User: A tryptophan on one of the target's helices sits at this site, alongside a strand that a binder can pair with. The target is a class IV aminotransferase from an unclassified Microbacterium, and the starting design is a minibinder.

Target: LDRWRTAVRRAAAAVSRAGVLRDGEIASIKFAMTRGDELDHAGPTGWVLGFAGADPSAVRAAGVAAVVLDRGYRHDVMHTAPWLLQGAKSLAYAVNQAALREAARRGADDVVFVSADGFVLEGPRSTLIARIDDTLVTPPPEFGVLPGTTQGDVFAGLADRRTAIVPVTREDLRRADALWLCSSTRGAVPVRALDGAALAIDHELTARMNAVLDARED

Starting binder: MRLEIDIFITSHGDTVVIVELFSDDDPHRPLETVFLHHNLGGDGVDDKIDRMVDDIFANAERMLAEYAN

Structure prediction before any mutation:
């Protein structure tokens, strides 16, 4: 375990340096360790995710299969029952991990949360962008989603396109021409399937989104 | 058995760690889940990280020992 202690320490230190995370961003670092059997006992097997140096180009090209899961609260819970959100950071992370496991059980890669009353929120580690009728839309922050700085940079960098921060319904997801999940670690990742139904990937617009995001690194 | 460590760090240093142990029989339902809360913001970040790492691996080692039989 000493090598894994060092890896965790280094990953946490790198993320905690000033200027690495912008306001509203959450770094996600995952380690998975398995015990080898006695025959190839080299100790725990593990990997490090969600960090500087990861190359997201493959997932940006191939996209992710996502499932829609019920978040369990109404879209307006911040106004109607704000006490349910106290201490919610650690519970939200646990819910996010359970949701990603449910996606994996269904053969998918990622999750789009919707509220109990049918409004799209966010993914466990990402902000949703949808293209609907030639407009790029994203859910409003008053639905209790974290402001997405990556999503915001995409909208700002695509000034030649219509963009809007508006409620997105579950029906809007079904009629969307393209979907993306945006995060600081992977950039703009297209959704190639939602609940098993194939979605076209807009490769040109995906490339533009990621060109905008990659240029801010300069 | 499989041990997963998930660390979520905000720009303000708020940190949540999830340490989970899975059996080979059910890869989707953990045998045990522990939530750890830390803050890595402000001064003394190296010491704060050291305490978090110690907390993570104290729990990981306990779980591995407890469920190894």
């Amino acid at each position: 375990l000493d090598r894994w202690r060092t890896a965790v320490r280094r990953a946490a230190a790198a993320v905690s340096r000033a200027g690495v995370l912008r306001d509203g961003e959450i770094a996600s670092i995952k380690f998975a360790m398995t015990r080898g059997d006695e025959l190839d006992h080299a100790g725990p097997t593990g990997w490090v995710l969600g960090f500087a140096g990861a190359d997201p180009s493959a997932v940006r090209a191939a996209g992710v299969a996502a499932v829609v899961l019920d978040r369990g609260y109404r879209h307006d819970v911040m106004h109607t029952a704000p006490w349910l959100l106290q201490g919610a950071k650690s519970l939200a992370y646990a819910v996010n991990q359970a949701a990603l496991r449910e996606a994996a059980r269904r053969g998918a890669d990622d999750v789009v949360f919707v509220s109990a009353d049918g409004f799209v929120l966010e993914g466990p580690r990402s902000t949703l962008i949808a293209r609907i009728d030639d407009t790029l839309v994203t859910p409003p922050p008053e639905f209790g989603v974290l402001p997405g700085t990556t999503q915001g940079d995409v909208f700002a960098g695509l000034a030649d396109r219509r963009t809007a921060i508006v409620p997105v319904t579950r029906e809007d997801l079904r009629r969307a021409d393209a979907l993306w999940l945006c995060s600081s670690t992977r950039g703009a990742v297209p959704v190639r399937a939602l609940d098993g139904a194939a979605l076209a990937i807009d490769h040109e617009l995906t490339a533009r989104m990621n060109a905008v995001l990659d240029a801010r690194e300069d | 058995m499989r041990l997963e460590i998930d660390i979520f760090i905000t720009s303000h240093g708020d940190t949540v760690v999830i340490v989970e142990l899975f059996s080979d029989d059910d890869p989707h339902r953990p045998l045990e889940t522990v939530f750890l809360h830390h803050n890595l913001g402000g001064d003394g970040v190296d010491d704060k990280i050291d305490r978090m790492v110690d907390d993570i691996f104290a729990n990981a080692e306990r779980m591995l020992a407890e469920y190894a039989n």

How do they meet?

Expert: All structures and outcomes here are computed, and none comes from an assay. The binder's first strand pairs with the target's strand from A27 to M33, while its helix lies against the target helix carrying that tryptophan, W4.

User: Does H12K in the binder weaken or strengthen the association?

Expert: It is predicted to do neither. The loop histidine hydrogen-bonds to target D23, while lysine finds no lasting partner, so that bond seems dispensable. The starting design remains the running best.

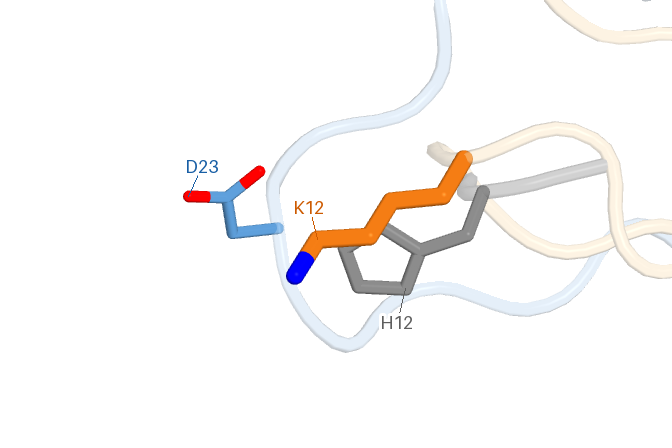
H12K near target D23, with the old side chain gray, the new one orange and target residues blue. Dashes in these pictures mark polar contacts in a single prediction; the text follows the consensus of the predictions, so the two can differ.

User: Is S11Y+V16M+L40W+D50Y predicted to be the better binder?

Expert: No, predicted worse, and it is dropped. Before, S11 rests on target L21, V16 on target S90 and Y93, and L40 grazes target S16, while D50 forms a salt bridge with target R9. The mutant cannot be placed reliably. Every replacement adds bulk, so crowding is plausible, but none can be singled out.

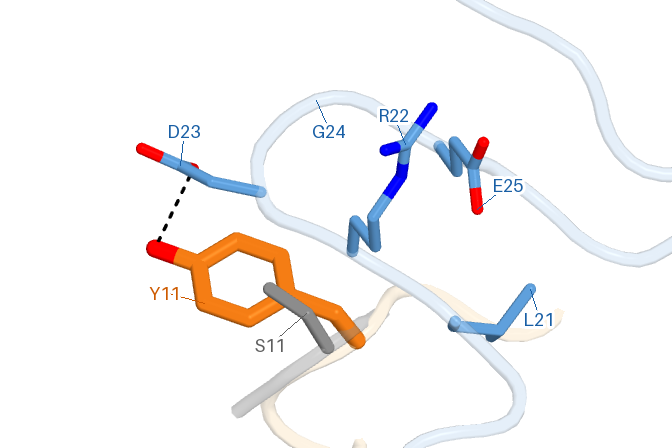
S11Y beside target L21 through E25.

User: Does I5V improve binding, or is it a liability?

Expert: Neither; it's predicted to be neutral, so I5 stays. Both residues bond to target F31 through the backbone, and both are beta-branched, which suits a strand.

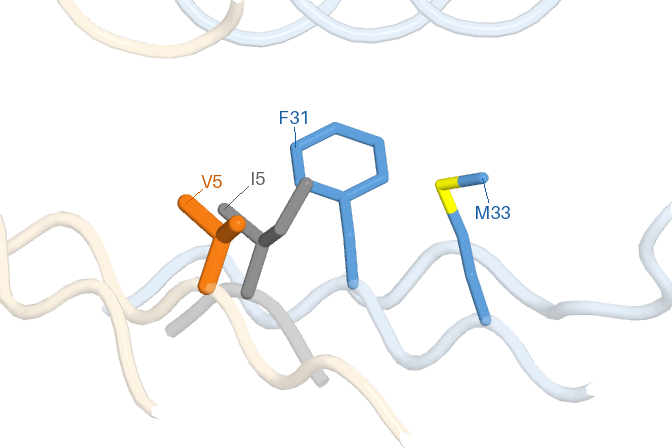
I5V with target F31 and M33.

User: Would I9L+F57L hurt how this binder sticks?

Expert: Yes, it's predicted to hurt, and is set aside. Binder I9 pairs with target A27 and nestles against A12 and V15, while binder F57 covers target L1, W4, R5 and V8. The mutant has no trustworthy pose. Leucine may fit poorly at the first position, fill too little at the second, or both.

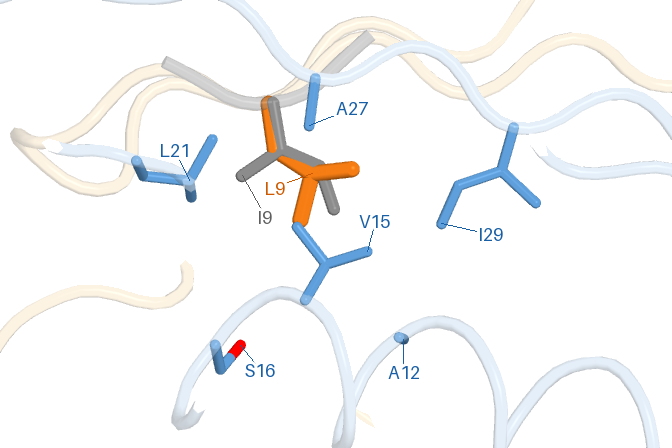
I9L among target A12, V15, A27 and I29.

User: Should I expect M1Q+H12K+D14Y+F35Y to leave binding intact, or change it?

Expert: Expect a change for the better; this becomes the running best. Where M1 only skims the target, Q1 bonds to the backbone of target R35. Y14 lies on target A62 and R192, whereas aspartate has no steady contact. Binder position 35 moves from target A94 to H203, and K12 just brushes target D23 and G107.

Elsewhere, binder F8 trades target Y93 for A58 and A61, V16 reaches target H203, and E4 loses its salt bridge to target R101. The tyrosines may anchor the sheet on this new patch, though neither is tested alone here.

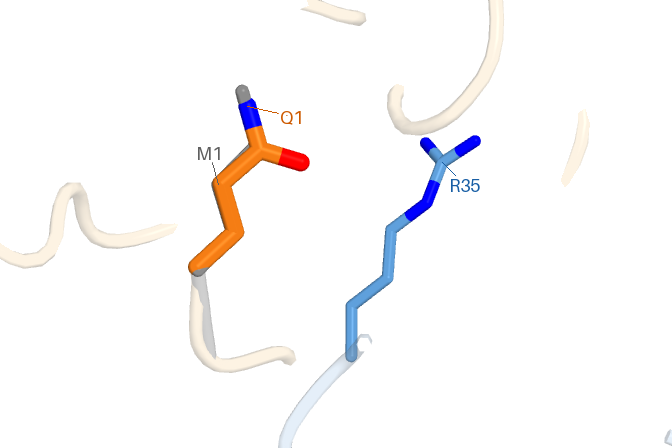
M1Q beside target R35, with the old binder laid onto the new pose.

User: Does E61M+L64F give the target a stronger partner than the running best?

Expert: No, an equivalent one by prediction, so it isn't kept. M61 gives up glutamate's salt bridge with target R5, stays on L1 and reaches E38. F64 adds target M33 and E38 to leucine's contact with R35. The extra packing may simply offset the lost charge pair.

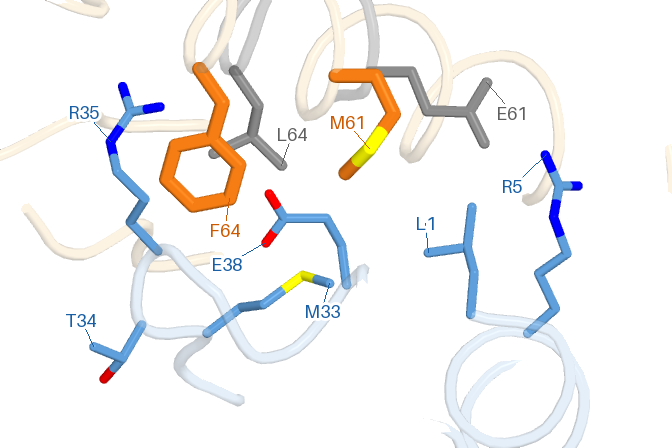
E61M+L64F with target L1, R5, M33, R35 and E38.

User: Does D6E weaken or strengthen the association?

Expert: Neither, in the model, and D6 remains. Both acids lean on target K30 from the binder's first strand, so the extra length apparently adds little.

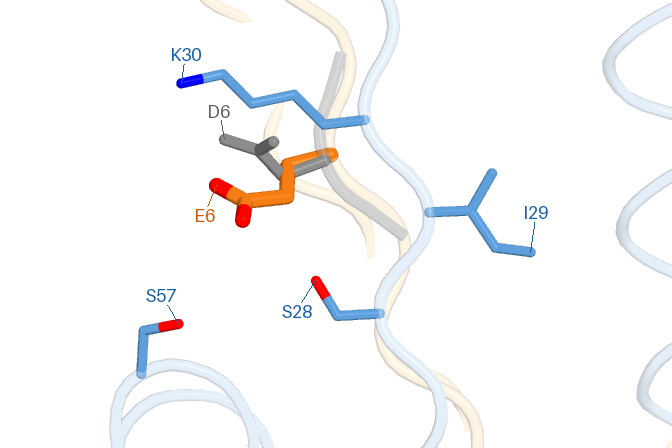
D6E near target S28, K30 and S57.

User: Is Y14D+I49R predicted to bind better?

Expert: No, predicted far worse, and it is discarded. D14 loses the tyrosine's hold on target A62 and R192, and binder V16 slips off target H203. On the helix, R49 still touches target R9, A12 and A13, but it brings positive charge to an arginine and two nonpolar residues. Either replacement could be responsible.

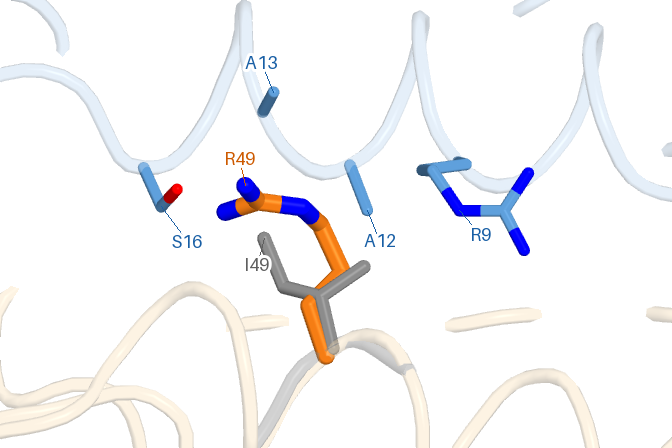
I49R by target R9, A12, A13 and S16, with the old binder laid onto the new pose.

User: Is D50L an improvement or a liability?

Expert: Neither; it's computed as neutral, and D50 stays. The salt bridge from the binder's helix to target R9 gives way to packing against the same arginine, which seems to serve about as well.

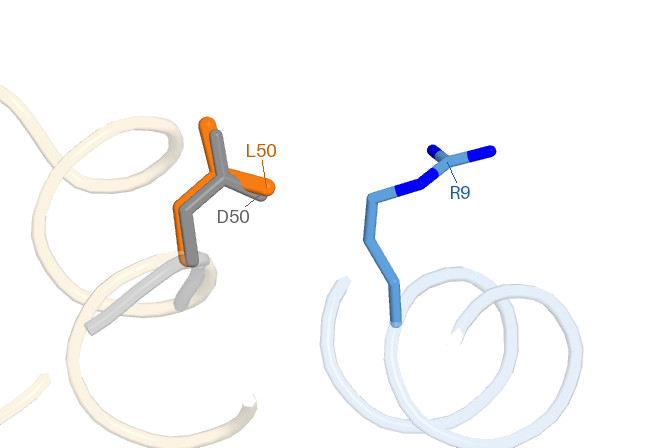
D50L against target R9.

User: Would R2K hurt binding?

Expert: No, the prediction is no real effect, so R2 is retained. Near the start of the binder's first strand, arginine grazes target M33 and T34, while lysine rests on T34 and preserves the charge.

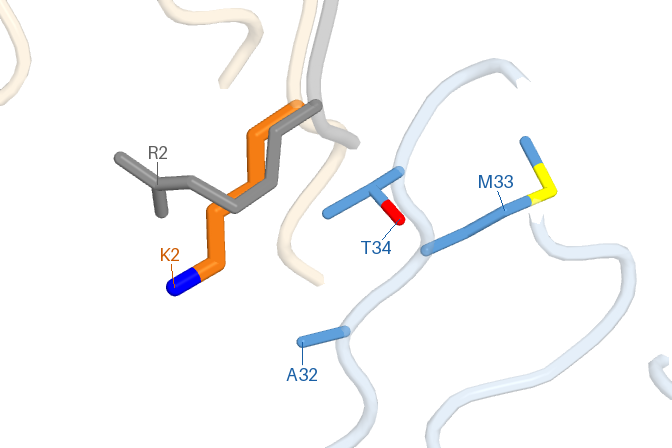
R2K with target A32, M33 and T34.

User: Should I expect H37D to leave binding intact, or change it?

Expert: It is predicted to change it for the better, giving a new running best. Histidine and aspartate on the binder's third strand both touch and hydrogen-bond to target H203, so the contacts don't explain the gain. A carboxylate may be the better hydrogen-bond acceptor for that histidine.

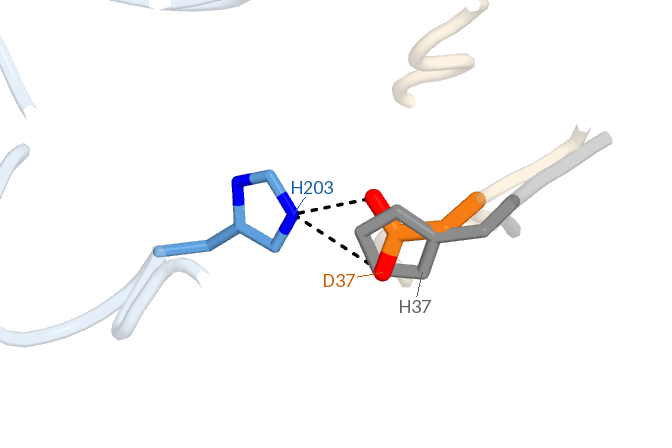
H37D facing target H203.

User: Does Q1L+S11N+L64I+A68P make a stronger partner than the running best?

Expert: No, a weaker one by prediction, and it goes no further. Binder L1 keeps the backbone pairing with target R35 but loses glutamine's other contacts there. I64 lets go of that arginine, and P68, like alanine, hardly reaches it. N11 adds a hydrogen bond to target D23. The losses around target R35 may outweigh that gain, though the replacements aren't separated.

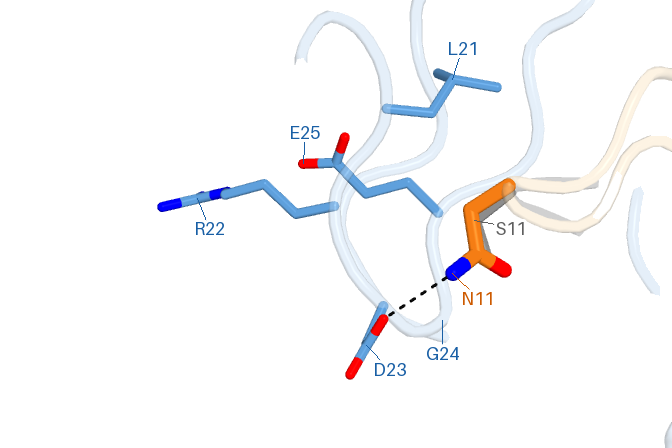
S11N alongside target L21 through E25.

User: Does L3V+E4K weaken or strengthen the association?

Expert: It is predicted to strengthen it, and takes over as the running best. V3 keeps the backbone bond to target M33 without leucine's side-chain packing. K4, like glutamate, only skims target F31 and A32. Binder I5, I7 and F8 gain packing on target F31, I29 and I26 respectively, although Q1 loosens its hold on target R35. The strand may seat more snugly, but neither replacement can take sole credit.

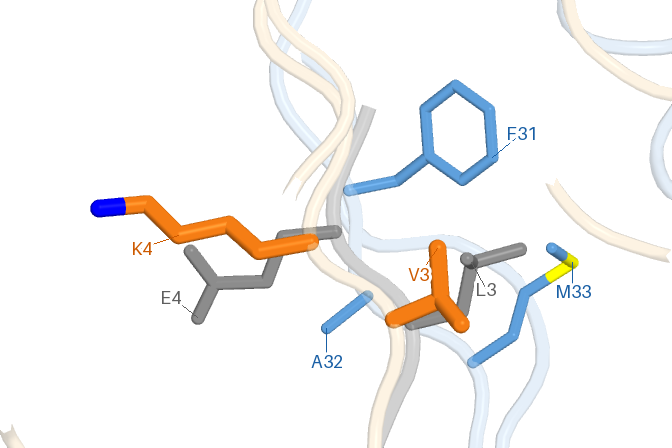
L3V+E4K along target F31, A32 and M33.

User: Is Y35K predicted to be the better binder?

Expert: No, predicted far worse, so the tyrosine stays. Its ring lies on target H203 and E204, whereas lysine makes no stable contact. The pose shifts, with binder I5 losing its packing on target F31, and D6 and F8 leaving target K30. The ring probably helps position the whole sheet.

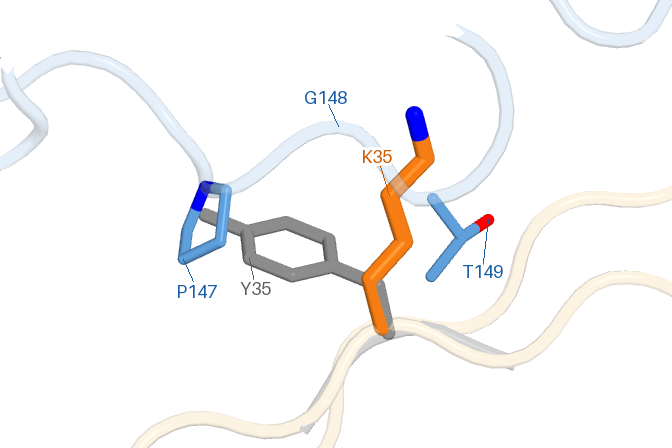
Y35K with target P147, G148 and T149, the old binder laid onto the new pose.

User: Does I7H+D46F improve binding, or is it a liability?

Expert: It's a large predicted liability, and isn't adopted. Binder I7 pairs with and packs against target I29, while D46 on the helix has no regular partner. The mutant yields no dependable pose. A polar histidine against I29 is the likelier cause, though D46F may contribute.

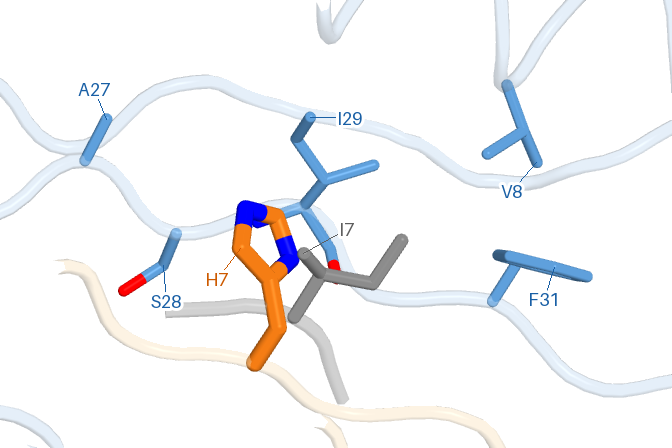
I7H near target V8, A27, I29 and F31, with the mutant laid onto the earlier pose.

User: Which design is best overall?

Expert: The one carrying M1Q+L3V+E4K+H12K+D14Y+F35Y+H37D. It is predicted to bind far better than the start, with a confidently modelled interface.

Final binder: QRVKIDIFITSKGYTVVIVELFSDDDPHRPLETVYLDHNLGGDGVDDKIDRMVDDIFANAERMLAEYAN

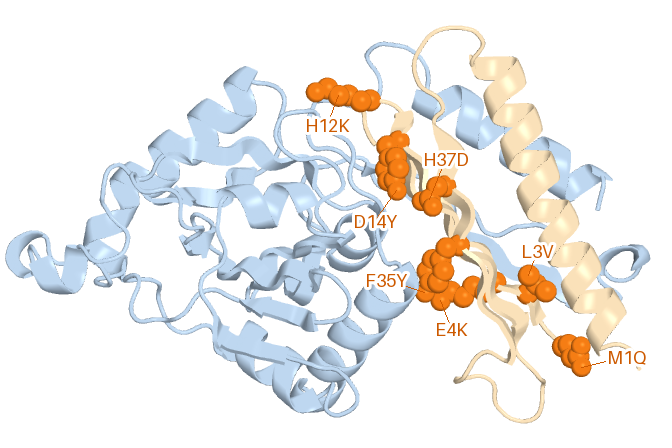
The final complex, with the target pale blue, the binder pale orange and side chains that differ from the start as orange spheres.

User: What does this target want from a binder?

Expert: The predictions favor a strand paired with target A27, I29, F31 and M33, using beta-branched nonpolar residues at binder positions 3, 5, 7 and 9, with F8 packed across target I26, S28 and A58. On the binder's helix, they favor nonpolar I49 over target A12 and A13, and aromatic F57 by target W4 and V8. On its sheet, they favor Y14 against target A62 and R192, Y35 on H203 and E204, and D37 bonding to H203.

Conservative replacements at binder positions 2, 5 and 6 are tolerated, as is trading the salt bridge at 50 for packing. The clearest thing to avoid is lysine in place of Y35. Charge at 14 or 49, histidine at 7, leucine at 9 or 57, and lost contact with target R35 are also suspect, though each is seen only alongside other changes.